User: The target is a VOC domain-containing protein from Micromonospora, possibly just one domain of it: MTISNAVTWFEIGTERPDEAQRFYGDLFGWRFTEEGTGETSYRTTEGAGAGIGGAIRGTAGTGPNYAIFYVQVTDVAETCRRAEAAGGKVVVPVKTNPNGLTLAHLLDPAGNHVGVFAPPPAGA
The starting binder is a nanobody: QVQLVESGGGLVQAEGSLRLSCLVSGDAFYNAFLGWYRQAPGKQREFVARINPMANTLYADSVRGRFTISKDNSKKTLYLQMGSLQPEDTAVYYCRLSRGGDYWGQGTQVTVSS

The two are predicted to dock like this:
């Protein structure tokens, strides 16, 4: 029905989103579009067009900087339960955005940071 | 090979509503940026709305609050719900998919009469 367990998005979390945008733009030619309004910064890119797209997310100084990929799954809460049973940890609990998308952040057993998300349900 | 087929256009009175659909063949639907553009006679094609794989949406200022972009992954279909339509919304509306290149549909005509 939907693509499952594929890497479909990346995210760069940083306290300095303007600097990050300049860095990735100058280095790789990525173009960014600001998708947030007001104080929240979420700048998306199609990348170079051959791979997956992603975003620079302003962290406002909360938590460490990161560069992660997101795995698209069918059920984020179940994925989190299975991850913890397998020796991982949930570091950003399951969150549902206003449009119905759910996401979470995990650490694998060695501490590598990974995101998971599920798209909004049809007809939501 | 990616194909995009728009439908749902037509003639509608001002203040009316229409829902456009864009059926996408292929799995590129799931991890692509998807969008709607429009072109009125004698004008350049202009951005209307876009949705990314994380379901973040972006709208042109001229349609914000009146149009809603959405998608249904189970049907591989992108939608544009258009409300409070005005004569200046008259255009051919095109579906766009962006992943590894740009793919465009053939367009669907929307005509808003006063």
């Amino acid at each position: 029905m939907t693509i499952s367990n594929a890497v479909t998005w990346f995210e760069i979390g940083t306290e300095r989103p303007d600097e990050a945008q300049r860095f990735y733009g100058d280095l790789f030619g990525w173009r960014f579009t600001e998708e947030g309004t007001g104080e929240t910064s979420y700048r998306t890119t199609e990348g170079a067009g051959a791979g997956i797209g992603g975003a620079i997310r302003g962290t406002a100084g909360t938590g460490p900087n990161y560069a992660i990929f997101y795995v698209q799954v069918t059920d984020v809460a179940e994925t989190c339960r299975r991850a913890e049973a397998a020796g991982g940890k949930v570091v950003v609990p399951v969150k549902t955005n206003p449009n119905g998308l759910t996401l979470a952040h995990l650490l694998d057993p060695a501490g590598n940071h990974v995101g998971v998300f599920a798209p909004p349900p049809a007809g939501a | 090979q990616v194909q995009l087929v728009e439908s749902g256009g037509g003639l509608v009175q001002a203040e009316g509503s229409l829902r456009l659909s864009c059926l996408v063949s292929g799995d590129a639907f799931y991890n692509a940026f998807l969008g709607w553009y429009r072109q009125a006679p004698g004008k350049q094609r202009e951005f209307v709305a876009r949705i990314n794989p994380m379901a973040n949406t972006l709208y042109a200022d001229s349609v914000r609050g009146r149009f809603t972009i959405s998608k249904d992954n189970s049907k591989k279909t992108l939608y544009l719900q258009m409300g409070s339509l005005q004569p200046e919304d008259t255009a051919v509306y095109y579906c766009r998919l962006s992943r590894g290149g740009d793919y465009w549909g053939q367009g669907t005509q929307v005509t808003v009469s006063s």
Where do they meet?

Model: All structures and binding effects here are computed, not measured. Residues are numbered sequentially along each chain, not by an antibody scheme.

The binder's CDR1 lies against the target's N-terminus and the strands carrying Thr8, Trp9 and Thr44. CDR2 also meets target Trp9, along with nearby aromatic and aliphatic residues, while CDR3 reaches the target loop containing Glu46 and Gly49. Binder Arg50 and Arg96 form salt bridges with target Glu35 and Glu46, respectively.

User: What happens with Tyr30 to Phe, in CDR1?

Model: The predicted effect is positive. Tyr30 hydrogen-bonds to the backbone of target Met1 and rests against Ile3. Phe gives up that bond but packs against both residues, so nonpolar contact may compensate for the hydroxyl. Elsewhere, binder Leu58 gains contact with target Thr33, and binder Phe33 loses target Thr44. This mutant becomes the running best.

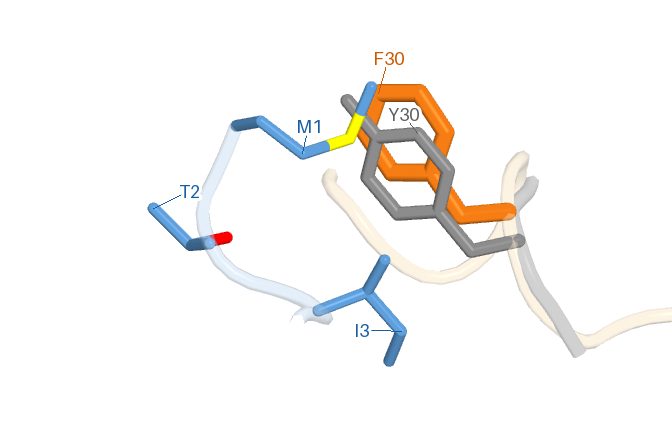
Tyr30 to Phe beside target Met1, Thr2 and Ile3, with the old side chain gray, the new one orange and target residues blue. Throughout, dashed lines are the polar contacts of just the one model drawn; the description keeps to bonds found in a majority of the models.

User: And Ala32 to Gly, in the same loop?

Model: It is predicted to be tolerated, with no clear change. Neither residue keeps a steady contact with the target, so the methyl group seems dispensable. The running best keeps Ala32.

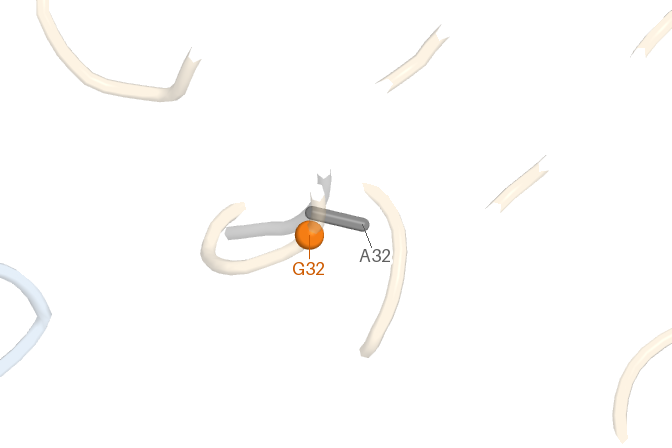
Ala32 to Gly, with no target residue close enough to draw.

User: What about Phe33 to Lys in CDR1, with Ser98 to Gly in CDR3?

Model: The pair underperforms in silico. Phe33 lies across target Trp9, Thr45 and Glu46, whereas Lys keeps only Glu46. Gly98 cannot make serine's hydrogen bond to that glutamate, and binder Gly100 loses its backbone bond to target Gly49. A flexible, charged chain probably replaces the flat ring poorly, though the two mutations' effects cannot be separated.

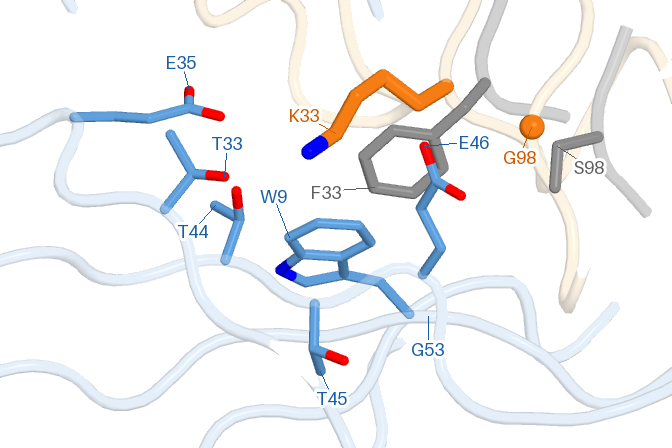
Phe33 to Lys and Ser98 to Gly, with target residues including Trp9, Thr44, Thr45 and Glu46.

User: How does Asn52 to Trp fare in CDR2?

Model: It gives a large predicted loss. Asn52 sits against target Trp9, and with Trp in its place the binder has no reliably modelled position. The bulky indole may not fit, but there are no dependable new contacts to confirm that.

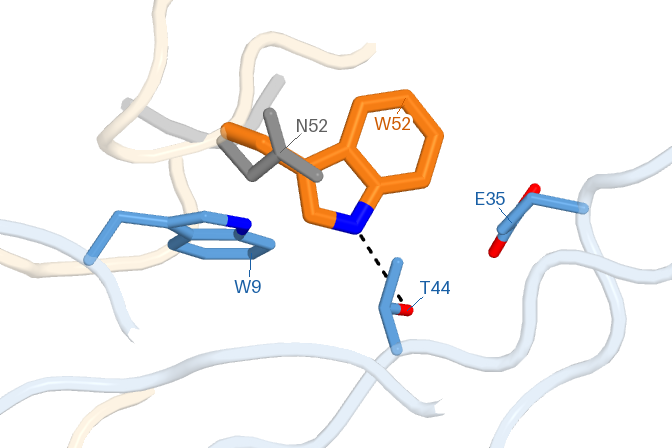
Asn52 to Trp near target Trp9, Glu35 and Thr44.

User: What does Phe30 to Pro do?

Model: This mutation is expected to reduce affinity. Phe30 touches target Met1 and Ile3, while Pro retains Ile3 alone. Shorter reach could matter, as could the constraint proline places on the CDR1 backbone.

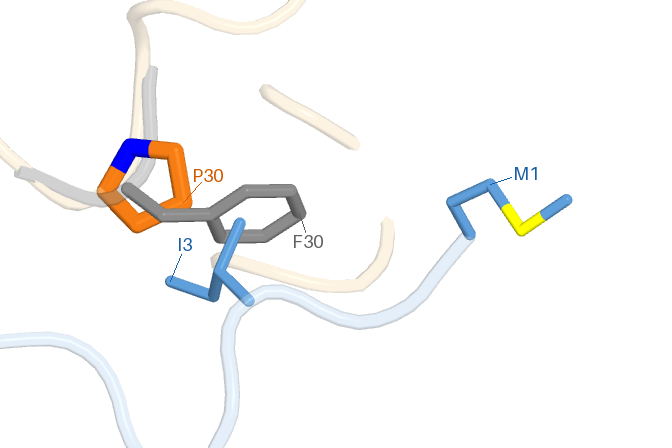
Phe30 to Pro beside target Met1 and Ile3.

User: And Ser98 to Asp?

Model: The predicted effect is negative. Ser98 hydrogen-bonds to target Glu46, whereas Asp presses its own negative charge close to that carboxylate. Repulsion is the likely cost, and the running best stays as it is.

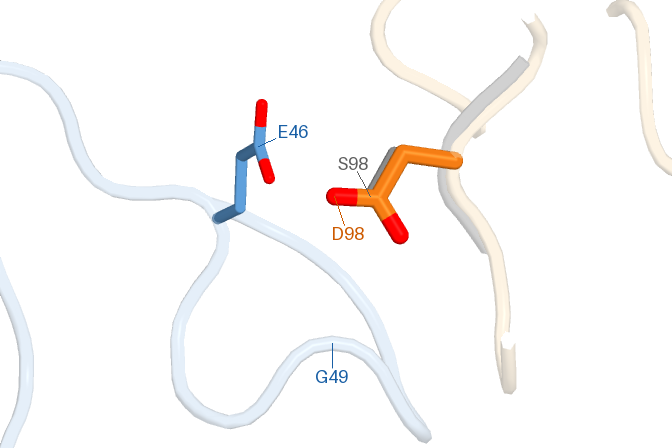
Ser98 to Asp near target Glu46 and Gly49.

User: What comes of Met54 to Phe, in CDR2?

Model: It outperforms the running best in silico and replaces it. Met54 contacts target Trp9, Leu101 and Phe117, with a backbone hydrogen bond to Asn99. Phe loses that bond but keeps the packing and extends it to Tyr42, Tyr70 and Leu103. A broad ring plausibly fills this aromatic, hydrophobic pocket better than a slender chain. Binder Asn56 also settles against target Glu35 and Tyr42, and framework Asp72 against target Ala122.

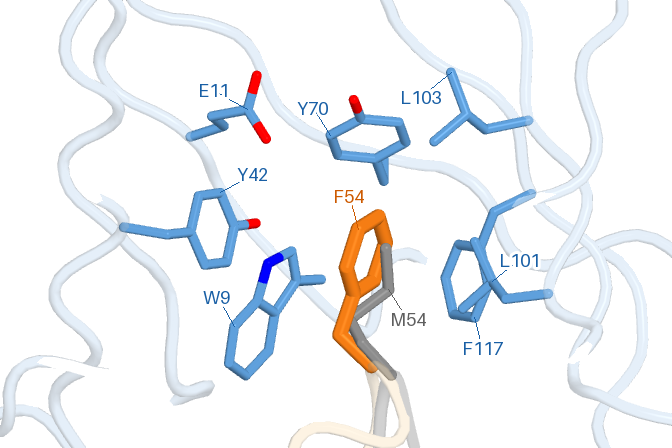
Met54 to Phe among target Trp9, Tyr42, Tyr70, Leu101, Leu103 and Phe117.

User: Suppose Asn56 to Phe, in CDR2, is combined with Ser98 to Asp?

Model: Together they are predicted to be strongly damaging. Phe56 keeps asparagine's contacts with target Glu35 and Tyr42 and adds Thr44. Asp98 again trades a hydrogen bond for like charge beside target Glu46, and binder Arg96 loses its salt bridge there. Given its earlier predicted loss, Asp98 probably contributes, but the share due to Phe56 is unknown.

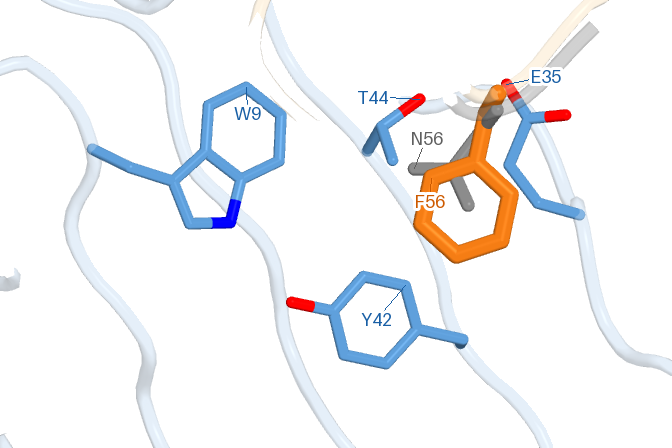
Asn56 to Phe near target Trp9, Glu35, Tyr42 and Thr44.

User: What about Asn56 to Ser?

Model: That is a predicted loss. Ser forms a hydrogen bond to target Glu35 but gives up asparagine's packing on Glu35 and Tyr42. Binder Phe54 also loses Tyr42, while Phe30 picks up target Thr2. The new bond apparently does not make up for looser packing around the pocket.

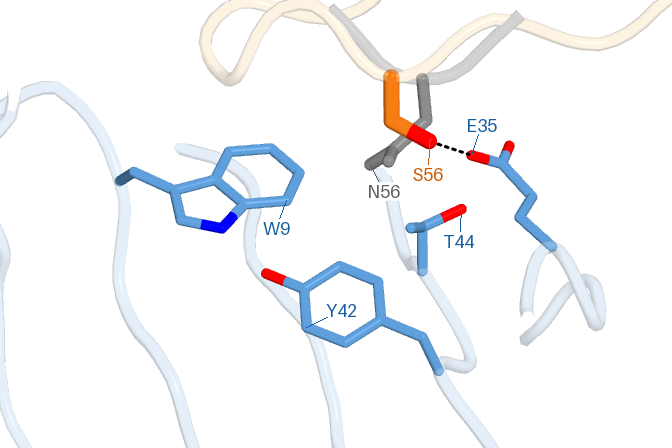
Asn56 to Ser near target Trp9, Glu35, Tyr42 and Thr44.

User: How about Asn31 to Ser in CDR1, together with Ser98 to Pro?

Model: The combination is predicted to be advantageous, and both mutations enter the running best. Ser31 rests on target Thr8 just as Asn does. Pro98 only grazes target Glu46 and Gly49, giving up serine's hydrogen bond, and the Arg96 salt bridge to Glu46 disappears too. Binder Phe54 gains a backbone bond to target Asn99.

These contacts do not readily explain the gain. Proline might stiffen CDR3 in a useful shape, but neither mutation can be credited alone.

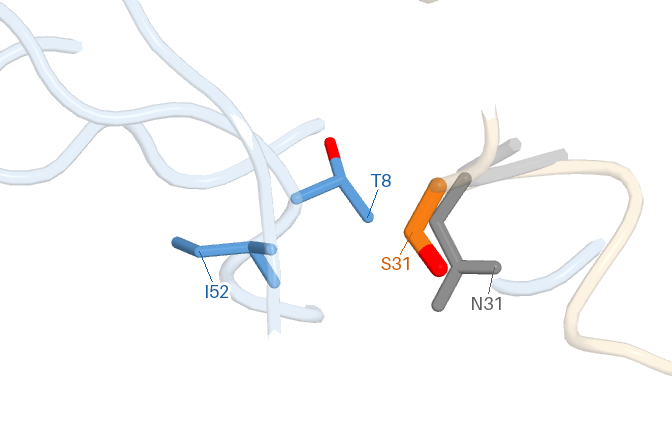
Asn31 to Ser beside target Thr8 and Ile52.

User: What is the effect of Phe33 to Leu?

Model: Leu underperforms in silico. Here Phe33 spans target Trp9, Thr44, Thr45 and Glu46, and Leu holds only the last. Binder Gly100 also loses its backbone bond to target Gly49. The same pattern appears in the Lys33 mutant, suggesting that the ring's size and flatness matter beyond simple hydrophobicity.

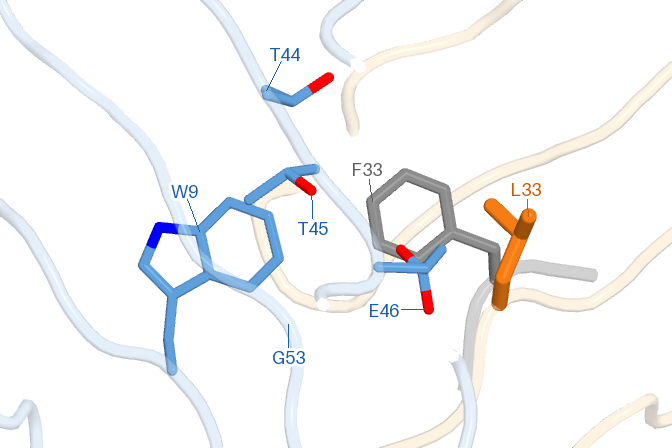
Phe33 to Leu near target Trp9, Thr44, Thr45 and Glu46.

User: And Pro53 to Ala in CDR2, with Arg99 to Glu in CDR3?

Model: The predicted effect is strongly negative. In the running best, Pro53 lies against target Trp9, and binder Arg99 brushes target Gly49, Ala50 and Gly51. The mutant cannot be placed on the target with confidence. Ala may loosen CDR2, or Glu may add unwelcome charge near the loop carrying target Glu46, but the cause remains unresolved.

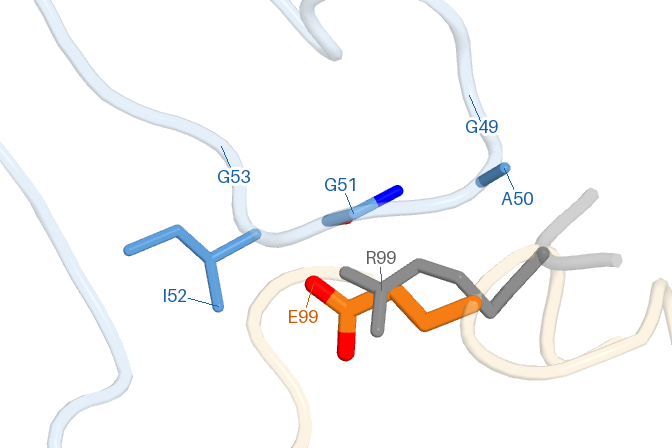
Arg99 to Glu beside the target stretch from Gly49 to Gly53.

User: What does Phe54 to Leu give?

Model: It is expected to reduce affinity sharply. Leu keeps target Trp9, Tyr42, Leu101 and Phe117 and the backbone bond to Asn99, but misses Tyr70 and Leu103. Binder Ala55 loses its own backbone bond to Asn99, and Asn56 slips off target Glu35, although Leu58 gains target Thr33. The shorter, branched side chain probably underfills the pocket and unsettles its neighbors.

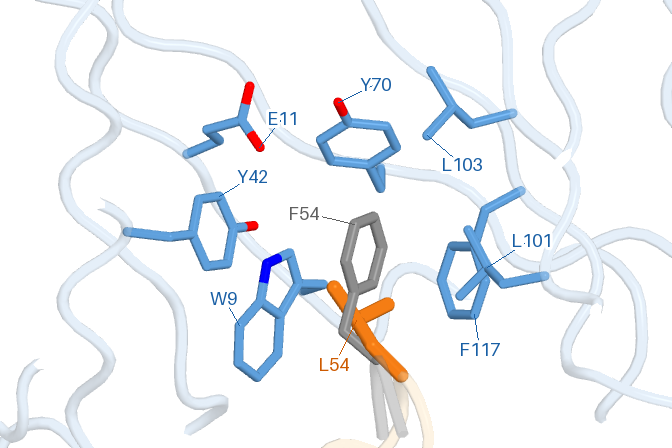
Phe54 to Leu among target Trp9, Tyr42, Tyr70, Leu101, Leu103 and Phe117.

User: And Ala32 to Ser?

Model: The predicted effect is neutral. Like Ala and Gly, Ser makes no lasting contact with the target, so these small residues appear interchangeable here. Ala32 stays.

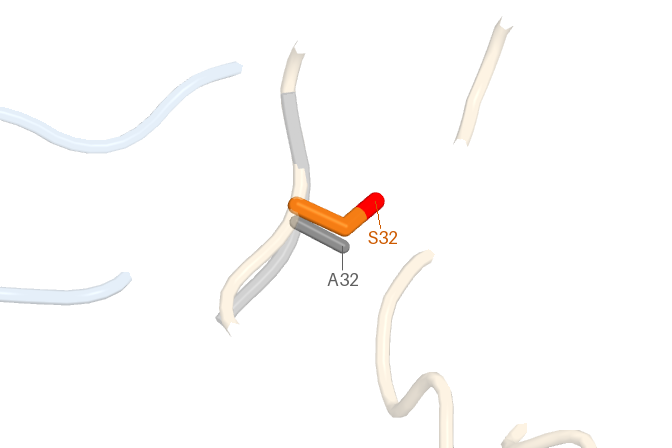
Ala32 to Ser, with no target residue near enough to show.

User: How does Arg50 to Leu, in CDR2, turn out?

Model: It is predicted to be damaging. Arg50 forms a salt bridge with target Glu35, while Leu has no steady target contact. Being shorter and uncharged, it presumably offers this acidic site nothing in exchange.

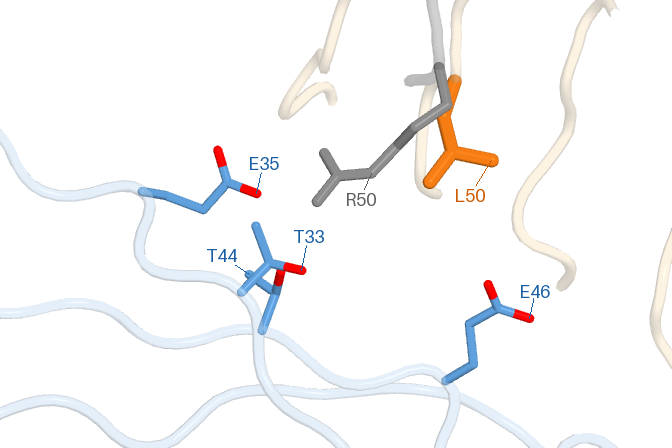
Arg50 to Leu near target Thr33, Glu35, Thr44 and Glu46.

User: What if Phe30 to Asn comes with Ala32 to Ser?

Model: The mutant performs about as well as the running best in silico and is not carried forward. Phe30 now rests on target Ile3, whereas Asn only skims Thr2, Thr8 and Gln72. Ser32 remains out of contact. Since Ser32 alone is neutral in the predictions, the ring at position 30 appears nonessential.

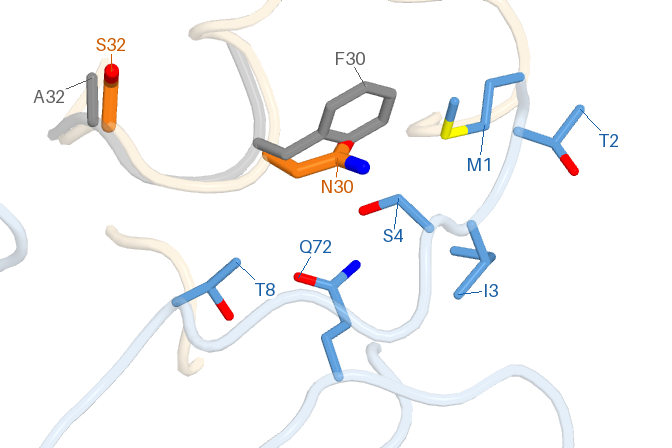
Phe30 to Asn and Ala32 to Ser, with target residues including Thr2, Ile3, Thr8 and Gln72.

User: What about Ser31 to Tyr with Arg50 to Tyr?

Model: A large predicted loss results. Tyr31 contacts target Thr8 as Ser does, finding no new partner for its bulk. Tyr50 hydrogen-bonds to target Glu35 and Thr44, but the salt bridge is gone. Losing that charge pair would fit the Leu50 result, although Tyr31 may contribute as well.

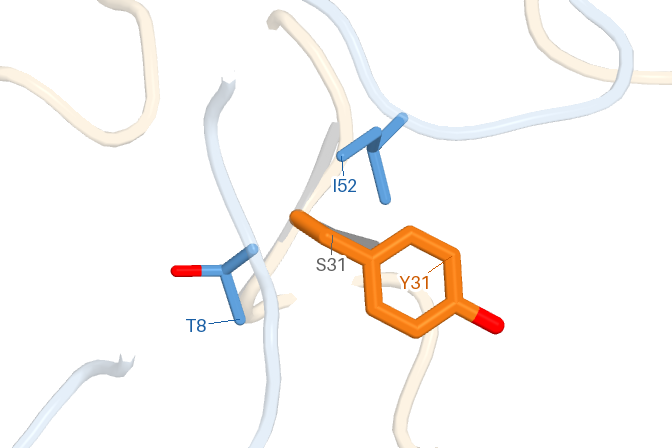
Ser31 to Tyr beside target Thr8 and Ile52.

User: And Phe30 to Ile?

Model: It is predicted to be tolerated, with no clear gain or loss. Ile packs on target Thr8 instead of Ile3, so this position seems able to use different neighbors. The running best keeps Phe30.

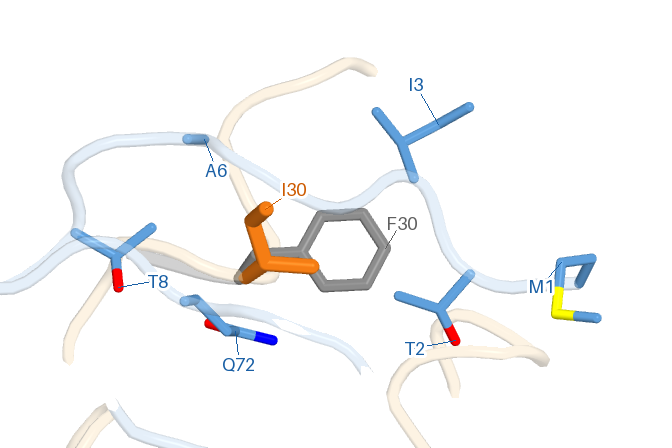
Phe30 to Ile, with target residues including Met1, Ile3 and Thr8.

User: Which design is best overall?

Model: It is the one carrying Tyr30 to Phe, Asn31 to Ser, Met54 to Phe and Ser98 to Pro. It far outperforms the starting nanobody in silico, though its predicted interface is only moderately confident.

Its sequence is: QVQLVESGGGLVQAEGSLRLSCLVSGDAFFSAFLGWYRQAPGKQREFVARINPFANTLYADSVRGRFTISKDNSKKTLYLQMGSLQPEDTAVYYCRLPRGGDYWGQGTQVTVSS

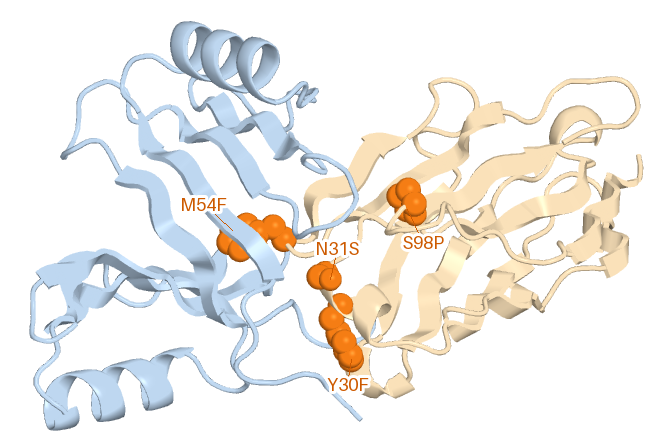
The final complex, with the target pale blue, the binder pale orange and the side chains that differ from the start as orange spheres.

User: What does this target want from a binder?

Model: The predictions favor aromatic rings on the surface around target Trp9. Binder Phe54 occupies the pocket that Trp9 forms with Tyr42, Tyr70, Leu101, Leu103 and Phe117, while binder Phe33 covers Trp9 and the stretch from Thr44 to Glu46. Leu is a poor substitute for either, especially at 54.

Around that core, they favor a positive charge at binder position 50 to pair with target Glu35, and Asn over Ser at 56. Asn52 and Pro53 also lie against target Trp9 and are best retained, although the evidence for Pro53 comes from a double mutant. Backbone bonds to target Asn99 and Gly49 complete the main contacts. Ser31 and Pro98 are favored as a pair.

There is more freedom at binder position 32, which accepts Gly, Ala or Ser, and at 30, where Phe, Ile and Asn fare similarly, though Tyr and Pro trail Phe. The predictions argue against bulky Trp at 52, against Asp at 98 beside target Glu46, and against giving up the aromatic packing or the Glu35 salt bridge.